Biochemist: Which surface does this minibinder cover on its target, a DUF4255 domain-containing protein from Mucilaginibacter?

Target: MIYQAVKLLAQQLNNNLKIEAGDDSIPDDFVQLRNVAHLTADEISRLNNVLITLVIASEDIPVKHFPDNTRNIGRGASRYLSLYVLISSCVYHSYDQSLLNLSHIINFFDNNGTFTWPVKPGTETVTGGFRLTVENYSPSFEETSNLWTTMGGRQFPHMVYRVRMAELPKQNPVERRGIIKQFEARERVS

Starting binder: SEDIFDDLTEDELEILIRYYAEQQNMPLIERMRKIIIRQLAEYLDFLEENSGMSPRDFLKAIQ

The predicted pose of the binder on its target:
Amino acid sequence: MIYQAVKLLAQQLNNNLKIEAGDDSIPDDFVQLRNVAHLTADEISRLNNVLITLVIASEDIPVKHFPDNTRNIGRGASRYLSLYVLISSCVYHSYDQSLLNLSHIINFFDNNGTFTWPVKPGTETVTGGFRLTVENYSPSFEETSNLWTTMGGRQFPHMVYRVRMAELPKQNPVERRGIIKQFEARERVS
Amino acid sequence: SEDIFDDLTEDELEILIRYYAEQQNMPLIERMRKIIIRQLAEYLDFLEENSGMSPRDFLKAIQ
């Protein structure tokens, strides 16, 4: 479901950018799922896009100080992931436009923090669906430098978001009673 | 694909468009209508591929 989660974010952001533009200047593929680390110099010279790159996926572990029976959050959820996504504003010919796009990205996620997909009629998502909660992640300057070294050494204007994903049970493999991992209560408390 | 709509009446399609736009927090305005329809098609293609739910099955379920 990781692909579908990042795809949903790309669609929702692209839709918002088109709404805010108020015209047809933003194409349907303006926001792309792209591994920034694999961009060639030729590709970079042609970019006028927002690129979404998955940096890391990690399993969320419930904390012991919260209700452990999962009635509040875990009912019907089989897995909890944190997806750290890098959202880069890549406008080779206009640094000004890349900063304007970055402001729109920030405003979008400030106003739209929760996403659910797909939705089954009645109250539940379809089997194998998910809920996303998007929150800011503010790396240090050192962490940012390390990130962009991994991404090919050319830093773009960007944000990093922590996307918390609650994955819903599938019919066969991930049942409602299934626990993905043991709880690590002390590591969850921050 | 937009072929996913071939068996739907215009009224049935409109029900799906309104439902999808509401569920995805998309404003149902004229200039967004084409985008909503395209994304609805991708959504219904995903549903059919992963759950076997046809667009008509889904339509029945939301009514």

Structural biologist: It covers the target helix bearing Lys7, Gln11, Asn15, Lys18 and Ile19, plus the strand and loop running from Trp117 through Pro121. The binder's third helix spans both patches, and its fourth rests on target Pro121. All structures and binding effects here come from prediction, not from experiment.

Biochemist: What happens with the binder swaps Met26→Ile, Ile35→Gln, Tyr43→Asn and Phe58→Tyr?

Structural biologist: Computed binding goes up sharply, and this becomes the parent sequence. The binder shifts, and Tyr58's added hydroxyl allows a hydrogen bond to the target's Val119 backbone, which the smaller Asn43 bonds to as Tyr43 did. Gln35 trades packing on target Lys18 for a hydrogen bond to Asn15, while loop residue Ile26 only grazes the target. No single swap can take the credit.

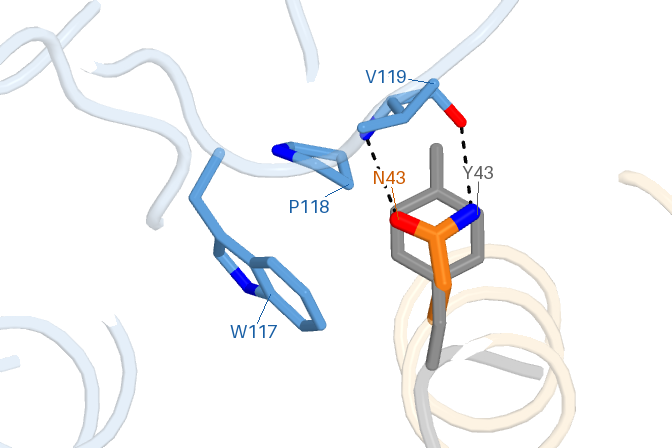
Tyr43→Asn beside target Trp117, Pro118 and Val119, with the old side chain gray, the new one orange and target residues blue. Each close-up shows one of several predicted models, with close polar atoms joined by dashes; a bond that most other predictions lack is treated as absent in the text.

Biochemist: And Arg31→Gln, Met32→Ile, Arg38→Gly and Glu42→Asn, all in the third helix?

Structural biologist: The modelled interaction gets much weaker. The binder moves, positions 31, 32 and 38 lose contact, and the salt bridges from Arg38 to target Asp28 and Glu42 to target Lys7 vanish. Asn42 bonds to target Arg162 and Arg164 instead.

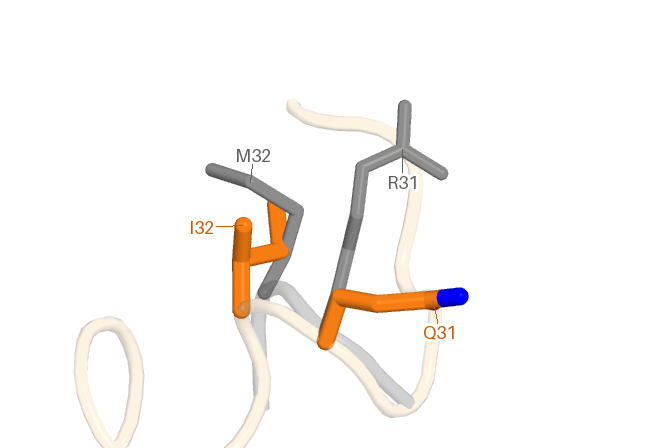
Arg31→Gln and Met32→Ile, with the old binder laid onto the new pose and no target residue near enough to draw.

Biochemist: How about Gln35→Arg, Gln39→Glu, Glu42→Asp and Asn43→Phe?

Structural biologist: Predicted binding is far weaker, with no reliable placement, so explanations are tentative. Phenylalanine lacks Asn43's polar side chain, and the shorter Asp42 may struggle to reach target Lys7 and Gln11.

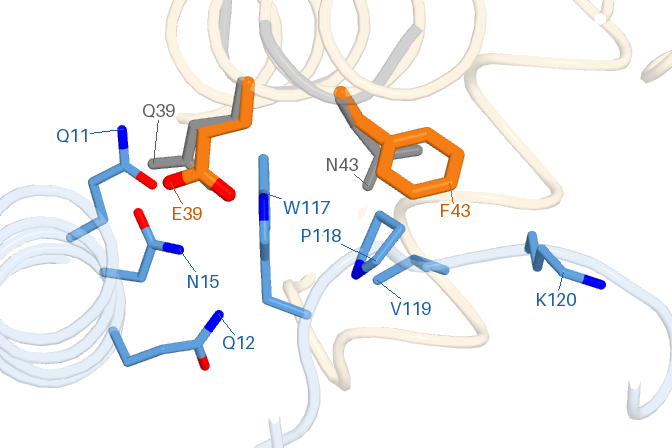
Asn43→Phe and Gln39→Glu, overlaid on the parent's pose near target Gln11, Asn15, Trp117 and Val119.

Biochemist: What do Asn25→Gly, Met32→Leu and Ala61→Lys do?

Structural biologist: They send computed binding well down. In a shifted pose, Leu32 keeps target Lys18 and Ile19 but misses Asn15, Lys61 still touches target Pro121, and binder Phe46 leaves target Gly128. Position 25 has no lasting contact either way, though glycine might loosen its loop. These small changes hardly explain the drop.

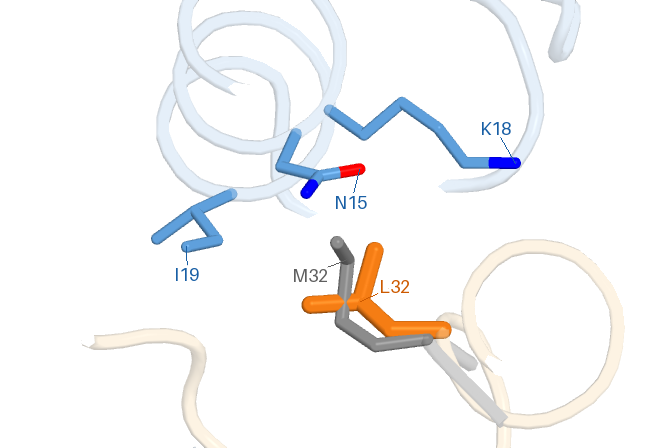
Met32→Leu by target Asn15, Lys18 and Ile19, with the old binder laid onto the new pose.

Biochemist: Suppose we take Tyr20→His, Pro27→Thr, Glu42→Lys and Ala61→Arg.

Structural biologist: Predicted binding is much weaker, and the binder's position is uncertain. Lys42 would put a positive charge where glutamate paired with target Lys7, a plausible source of repulsion. The parent's packing of Tyr20 on target Val119 and Pro27 on target Ile19 may suffer too.

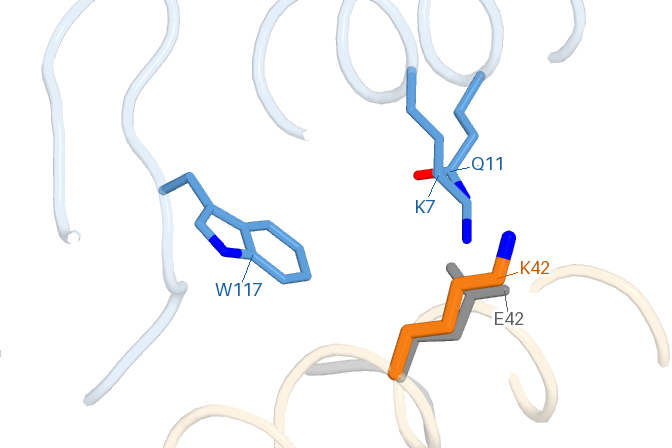
Glu42→Lys, overlaid on the parent's pose near target Lys7, Gln11 and Trp117.

Biochemist: What of Pro27→Tyr, Gln35→His and Gln39→Thr?

Structural biologist: The modelled interaction weakens greatly, and the pose moves. Tyr27 still meets target Ile19, and His35 still bonds to target Asn15. Thr39, however, loses glutamine's contacts with target Gln11 and Asn15, perhaps because it is too short.

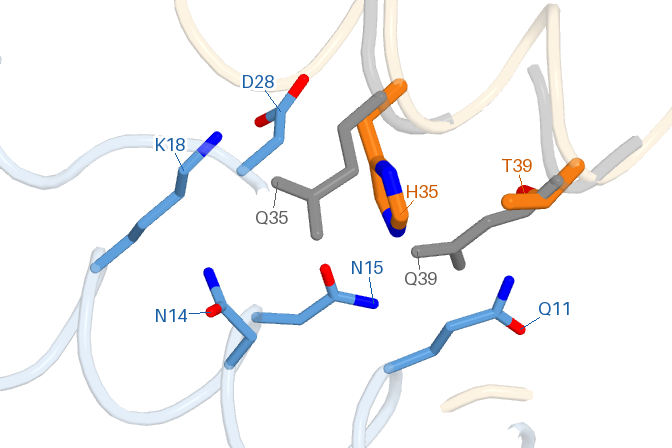
Gln35→His and Gln39→Thr facing target Gln11, Asn15, Lys18 and Asp28.

Biochemist: And Gln24→Asn, Arg31→Tyr, Gln39→Asn and Tyr58→Gly?

Structural biologist: Computed binding falls a long way, and no trustworthy pose emerges. Gly58 removes the ring that lay along target Val119, Lys120 and Pro121, and could destabilize the fourth helix. Shortening both glutamines may also cost reach.

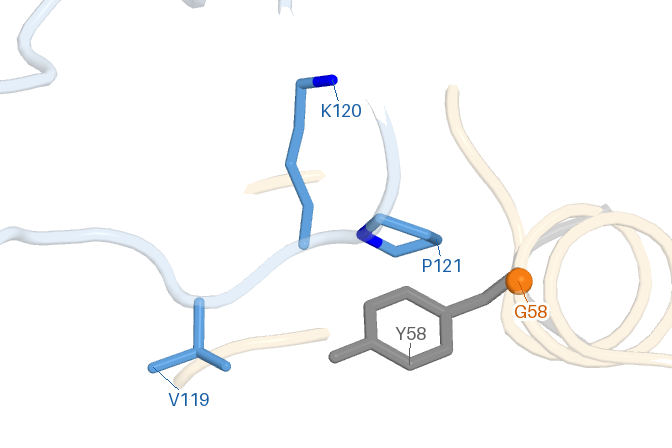
Tyr58→Gly, overlaid on the parent's pose at target Val119, Lys120 and Pro121.

Biochemist: How does the variant with Ile26→Pro, Asn50→Met, Tyr58→Lys and Ala61→Leu fare?

Structural biologist: Its predicted binding is far weaker, again without a dependable pose. Binder positions 26 and 50 only brush the target in the parent, so suspicion falls on Lys58, a flexible, charged substitute for a flat ring against the target loop.

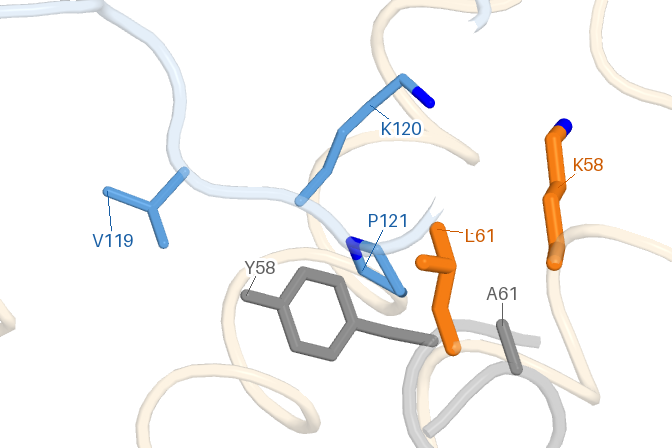
Tyr58→Lys and Ala61→Leu, overlaid on the parent's pose at target Val119, Lys120 and Pro121.

Biochemist: What about Gln24→Ser, Met32→Ser, Glu42→Arg and Tyr58→Leu?

Structural biologist: The modelled interaction gets much weaker, and the placement is doubtful. Arg42 reverses the charge facing target Lys7, Ser32 offers little to pack against target Ile19, and Leu58 has no hydroxyl for the target backbone. Any of these could contribute.

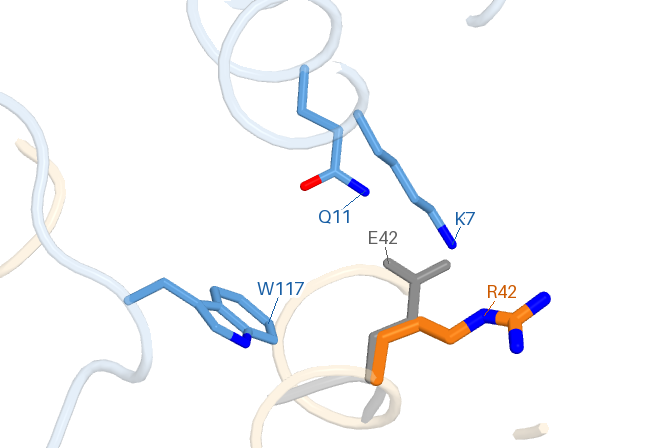
Glu42→Arg, overlaid on the parent's pose near target Lys7, Gln11 and Trp117.

Biochemist: And Tyr19→Trp, Gln35→Ile, Gln39→Glu and Ala61→Lys?

Structural biologist: Computed binding stays about level, so the parent sequence stands. In the second helix, the larger Trp19 spreads from target Pro121 onto Val119 and Lys120, while Lys61 forms a salt bridge with target Glu124. Glu39 keeps the bond to target Asn15, but Ile35 gives its own up, and Tyr58 loses target Val119. Gains and losses may cancel.

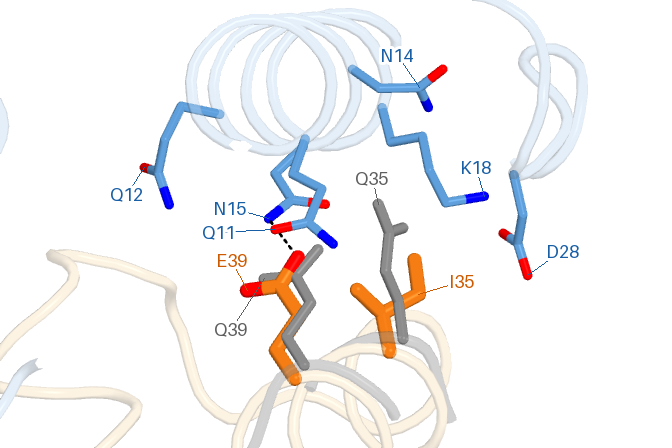
Gln35→Ile and Gln39→Glu facing target Gln11, Asn15, Lys18 and Asp28.

Biochemist: What comes of Pro27→Leu, Arg31→His, Phe46→Leu and Ile62→Leu?

Structural biologist: Much weaker predicted binding. Leu27 and Leu62 keep their partners, and His31 moves from target Gly22 to Asp23 and Asp24. Leu46 retains target Trp117 and Pro118 but loses Gly128, so it may fill that site less well than a ring. The contacts only partly account for the decline.

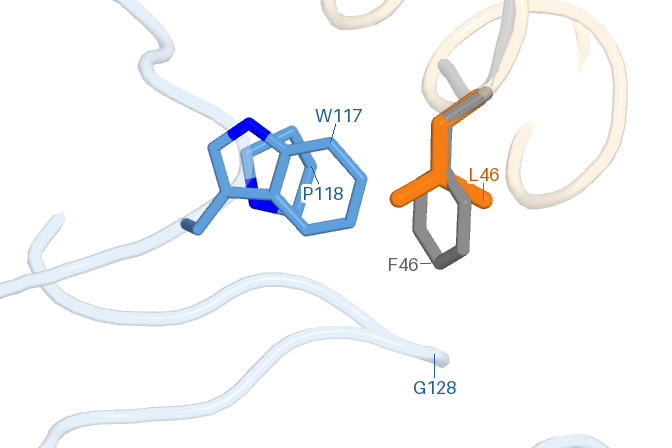
Phe46→Leu by target Trp117, Pro118 and Gly128, with the old binder laid onto the new pose.

Biochemist: Then Gln23→Phe, Gln35→Ile and Asn43→Phe?

Structural biologist: Computed binding goes down steeply. Phe43 packs on target Trp117 and Pro118 without bonding to Val119, and Ile35 cannot hydrogen-bond to target Asn15. The pose shifts, and binder positions 20, 23 and 24 all leave target Val119. Two added rings may crowd that loop.

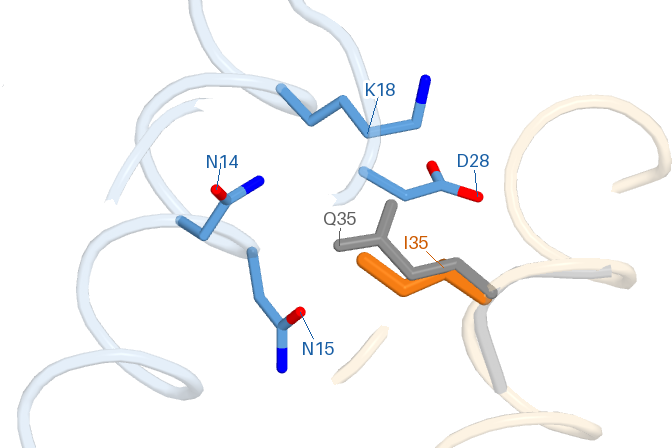
Gln35→Ile near target Asn15, Lys18 and Asp28, with the old binder laid onto the new pose.

Biochemist: How do Tyr20→Glu, Arg31→Pro and Arg38→Tyr turn out?

Structural biologist: The modelled interaction becomes far weaker. Glu20 still touches target Val119, but brings charge to a nonpolar side chain. Pro31 makes a backbone bond to target Lys18, and Tyr38 trades target Asp28 for Lys7. Unchanged Asn43 also loses its hold on target Val119, which may matter.

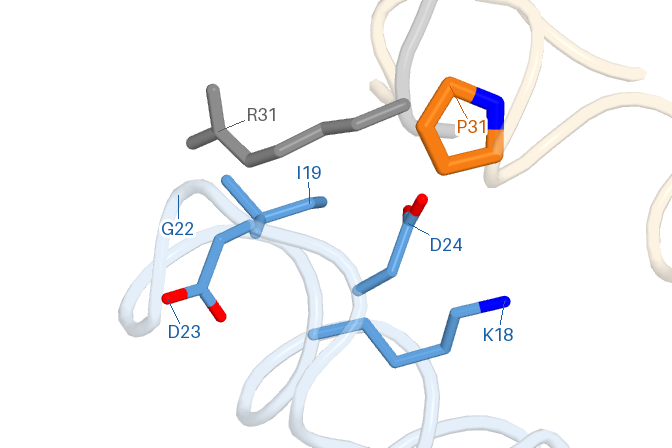
Arg31→Pro near target Lys18, Ile19, Gly22, Asp23 and Asp24.

Biochemist: And Arg31→Lys, Met32→Ala, Gln35→Val and Glu42→Lys?

Structural biologist: Predicted binding drops heavily. The binder slides, with positions 31, 32 and 35 gathering on target Ile19. Lys42 has neither of glutamate's bonds to target Lys7 and Gln11, and binder Arg38 ends up near the like-charged target Lys18. Poor charge matching is a plausible cause.

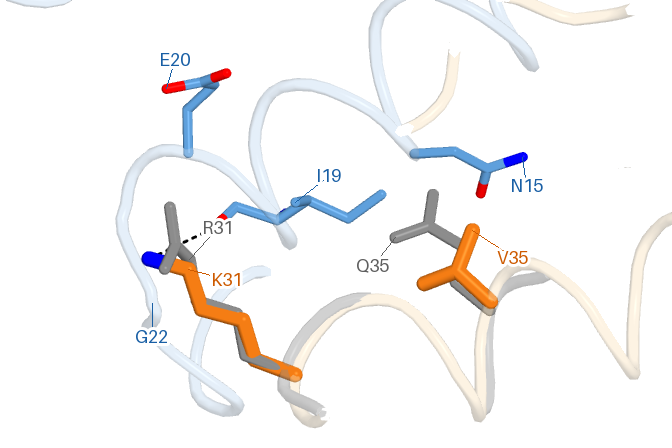
Arg31→Lys and Gln35→Val near target Asn15, Ile19 and Gly22, with the old binder laid onto the new pose.

Biochemist: What happens with Tyr20→Gly, Gln35→Trp and Arg38→Met?

Structural biologist: Computed binding is much lower. Trp35 covers target Gln11, Asn15 and Asp28 and keeps the Asn15 bond, but Gly20 and Met38 make no lasting contact. Binder Gln24 also leaves target Val119, and Gln39 leaves target Gln11. Extra bulk at 35 apparently cannot make up for this.

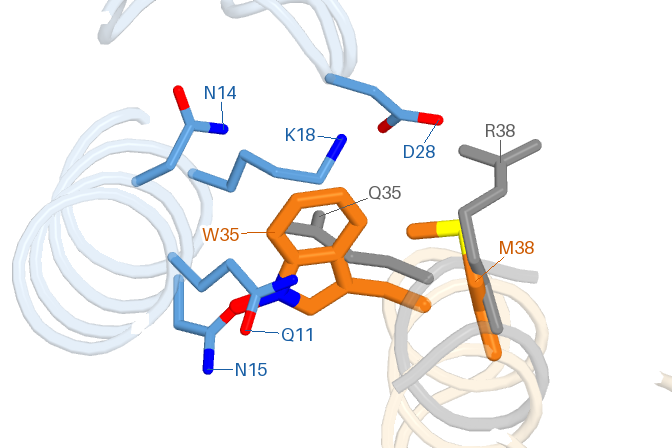
Gln35→Trp and Arg38→Met facing target Gln11, Asn15, Lys18 and Asp28.

Biochemist: How about Ile26→Val, Gln35→Leu, Asn43→Pro and Phe46→Asn?

Structural biologist: The modelled interaction weakens severely as the binder repositions. Val26 touches target Asn15, but Leu35 loses the bond to it. Pro43 gives up target Val119 and may kink the third helix, while polar Asn46 abandons the nonpolar site at target Trp117 and Pro118.

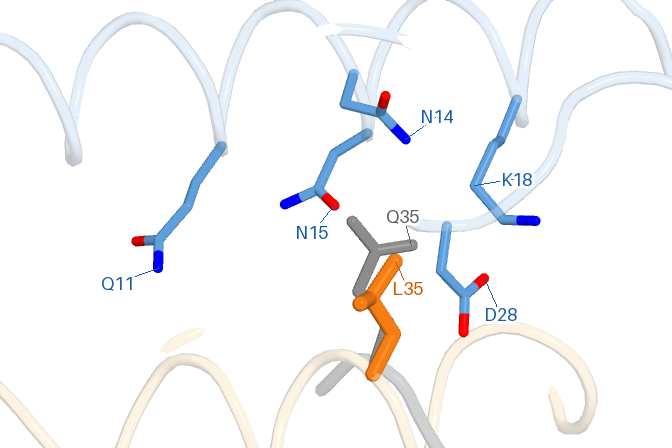
Gln35→Leu facing target Gln11, Asn15, Lys18 and Asp28.

Biochemist: And Met32→Leu, Gln39→Met and Ala61→Lys?

Structural biologist: Predicted binding is stronger, and this becomes the parent sequence. Leu32 keeps target Asn15, Lys18 and Ile19, and Met39 packs on target Gln11 without glutamine's bond to Asn15. Lys61 pairs with target Glu124, and binder Tyr19 gains a bond to the target's Gly122 backbone, although Arg38 loses its salt bridge. Leu32 and Lys61 fared badly alongside Gly25, so their value seems to depend on the accompanying swaps.

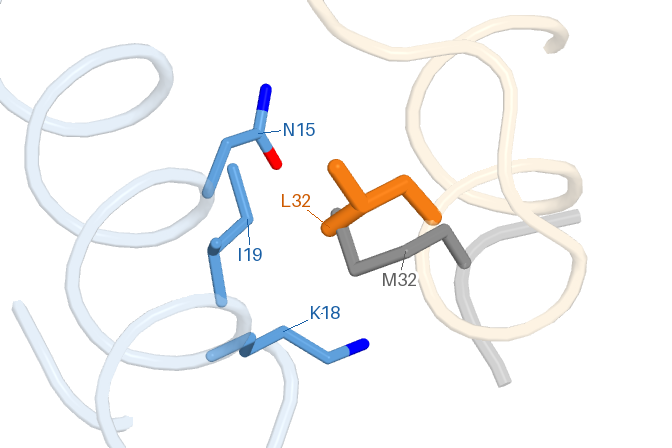
Met32→Leu against target Asn15, Lys18 and Ile19.

Biochemist: Which design comes out best overall?

Structural biologist: That one, with a confidently modelled interface and far stronger predicted binding than the start. It carries Ile26, Leu32, Gln35, Met39, Asn43, Tyr58 and Lys61.

Final binder: SEDIFDDLTEDELEILIRYYAEQQNIPLIERLRKQIIRMLAENLDFLEENSGMSPRDYLKKIQ

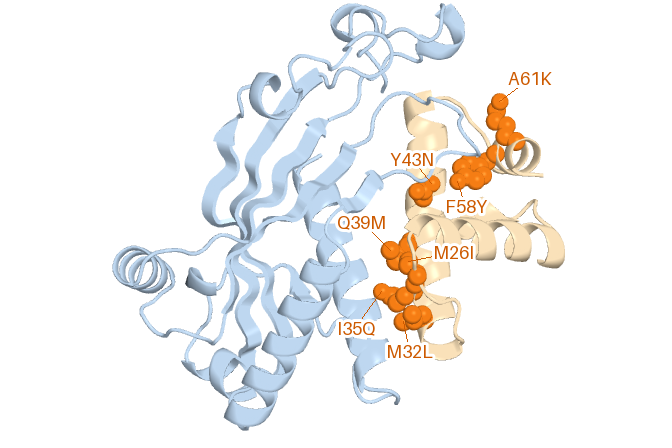
The final complex, with the target pale blue, the binder pale orange and side chains that differ from the start as orange spheres.

Biochemist: So what does this target want from a binder?

Structural biologist: Swaps always came in groups, so each preference is an inference. Around the target's Val119 to Pro121 loop, the predictions favor aromatic rings at binder positions 19, 20 and 58, with Asn43 and Tyr58 bonding to its backbone. They also favor Phe46 against target Trp117 and Pro118, and accommodate Lys61 beside target Glu124.

Along the target helix, they favor Glu42 opposite Lys7 and Gln11, Arg31 at the helix's end, and fairly long nonpolar side chains at 32 and 39. The bond from 39 to target Asn15 and the salt bridge from 38 appear dispensable. They disfavor positive charge at 42, short side chains at 32 or 39, phenylalanine or proline at 43, and losing the rings at 20, 46 or 58.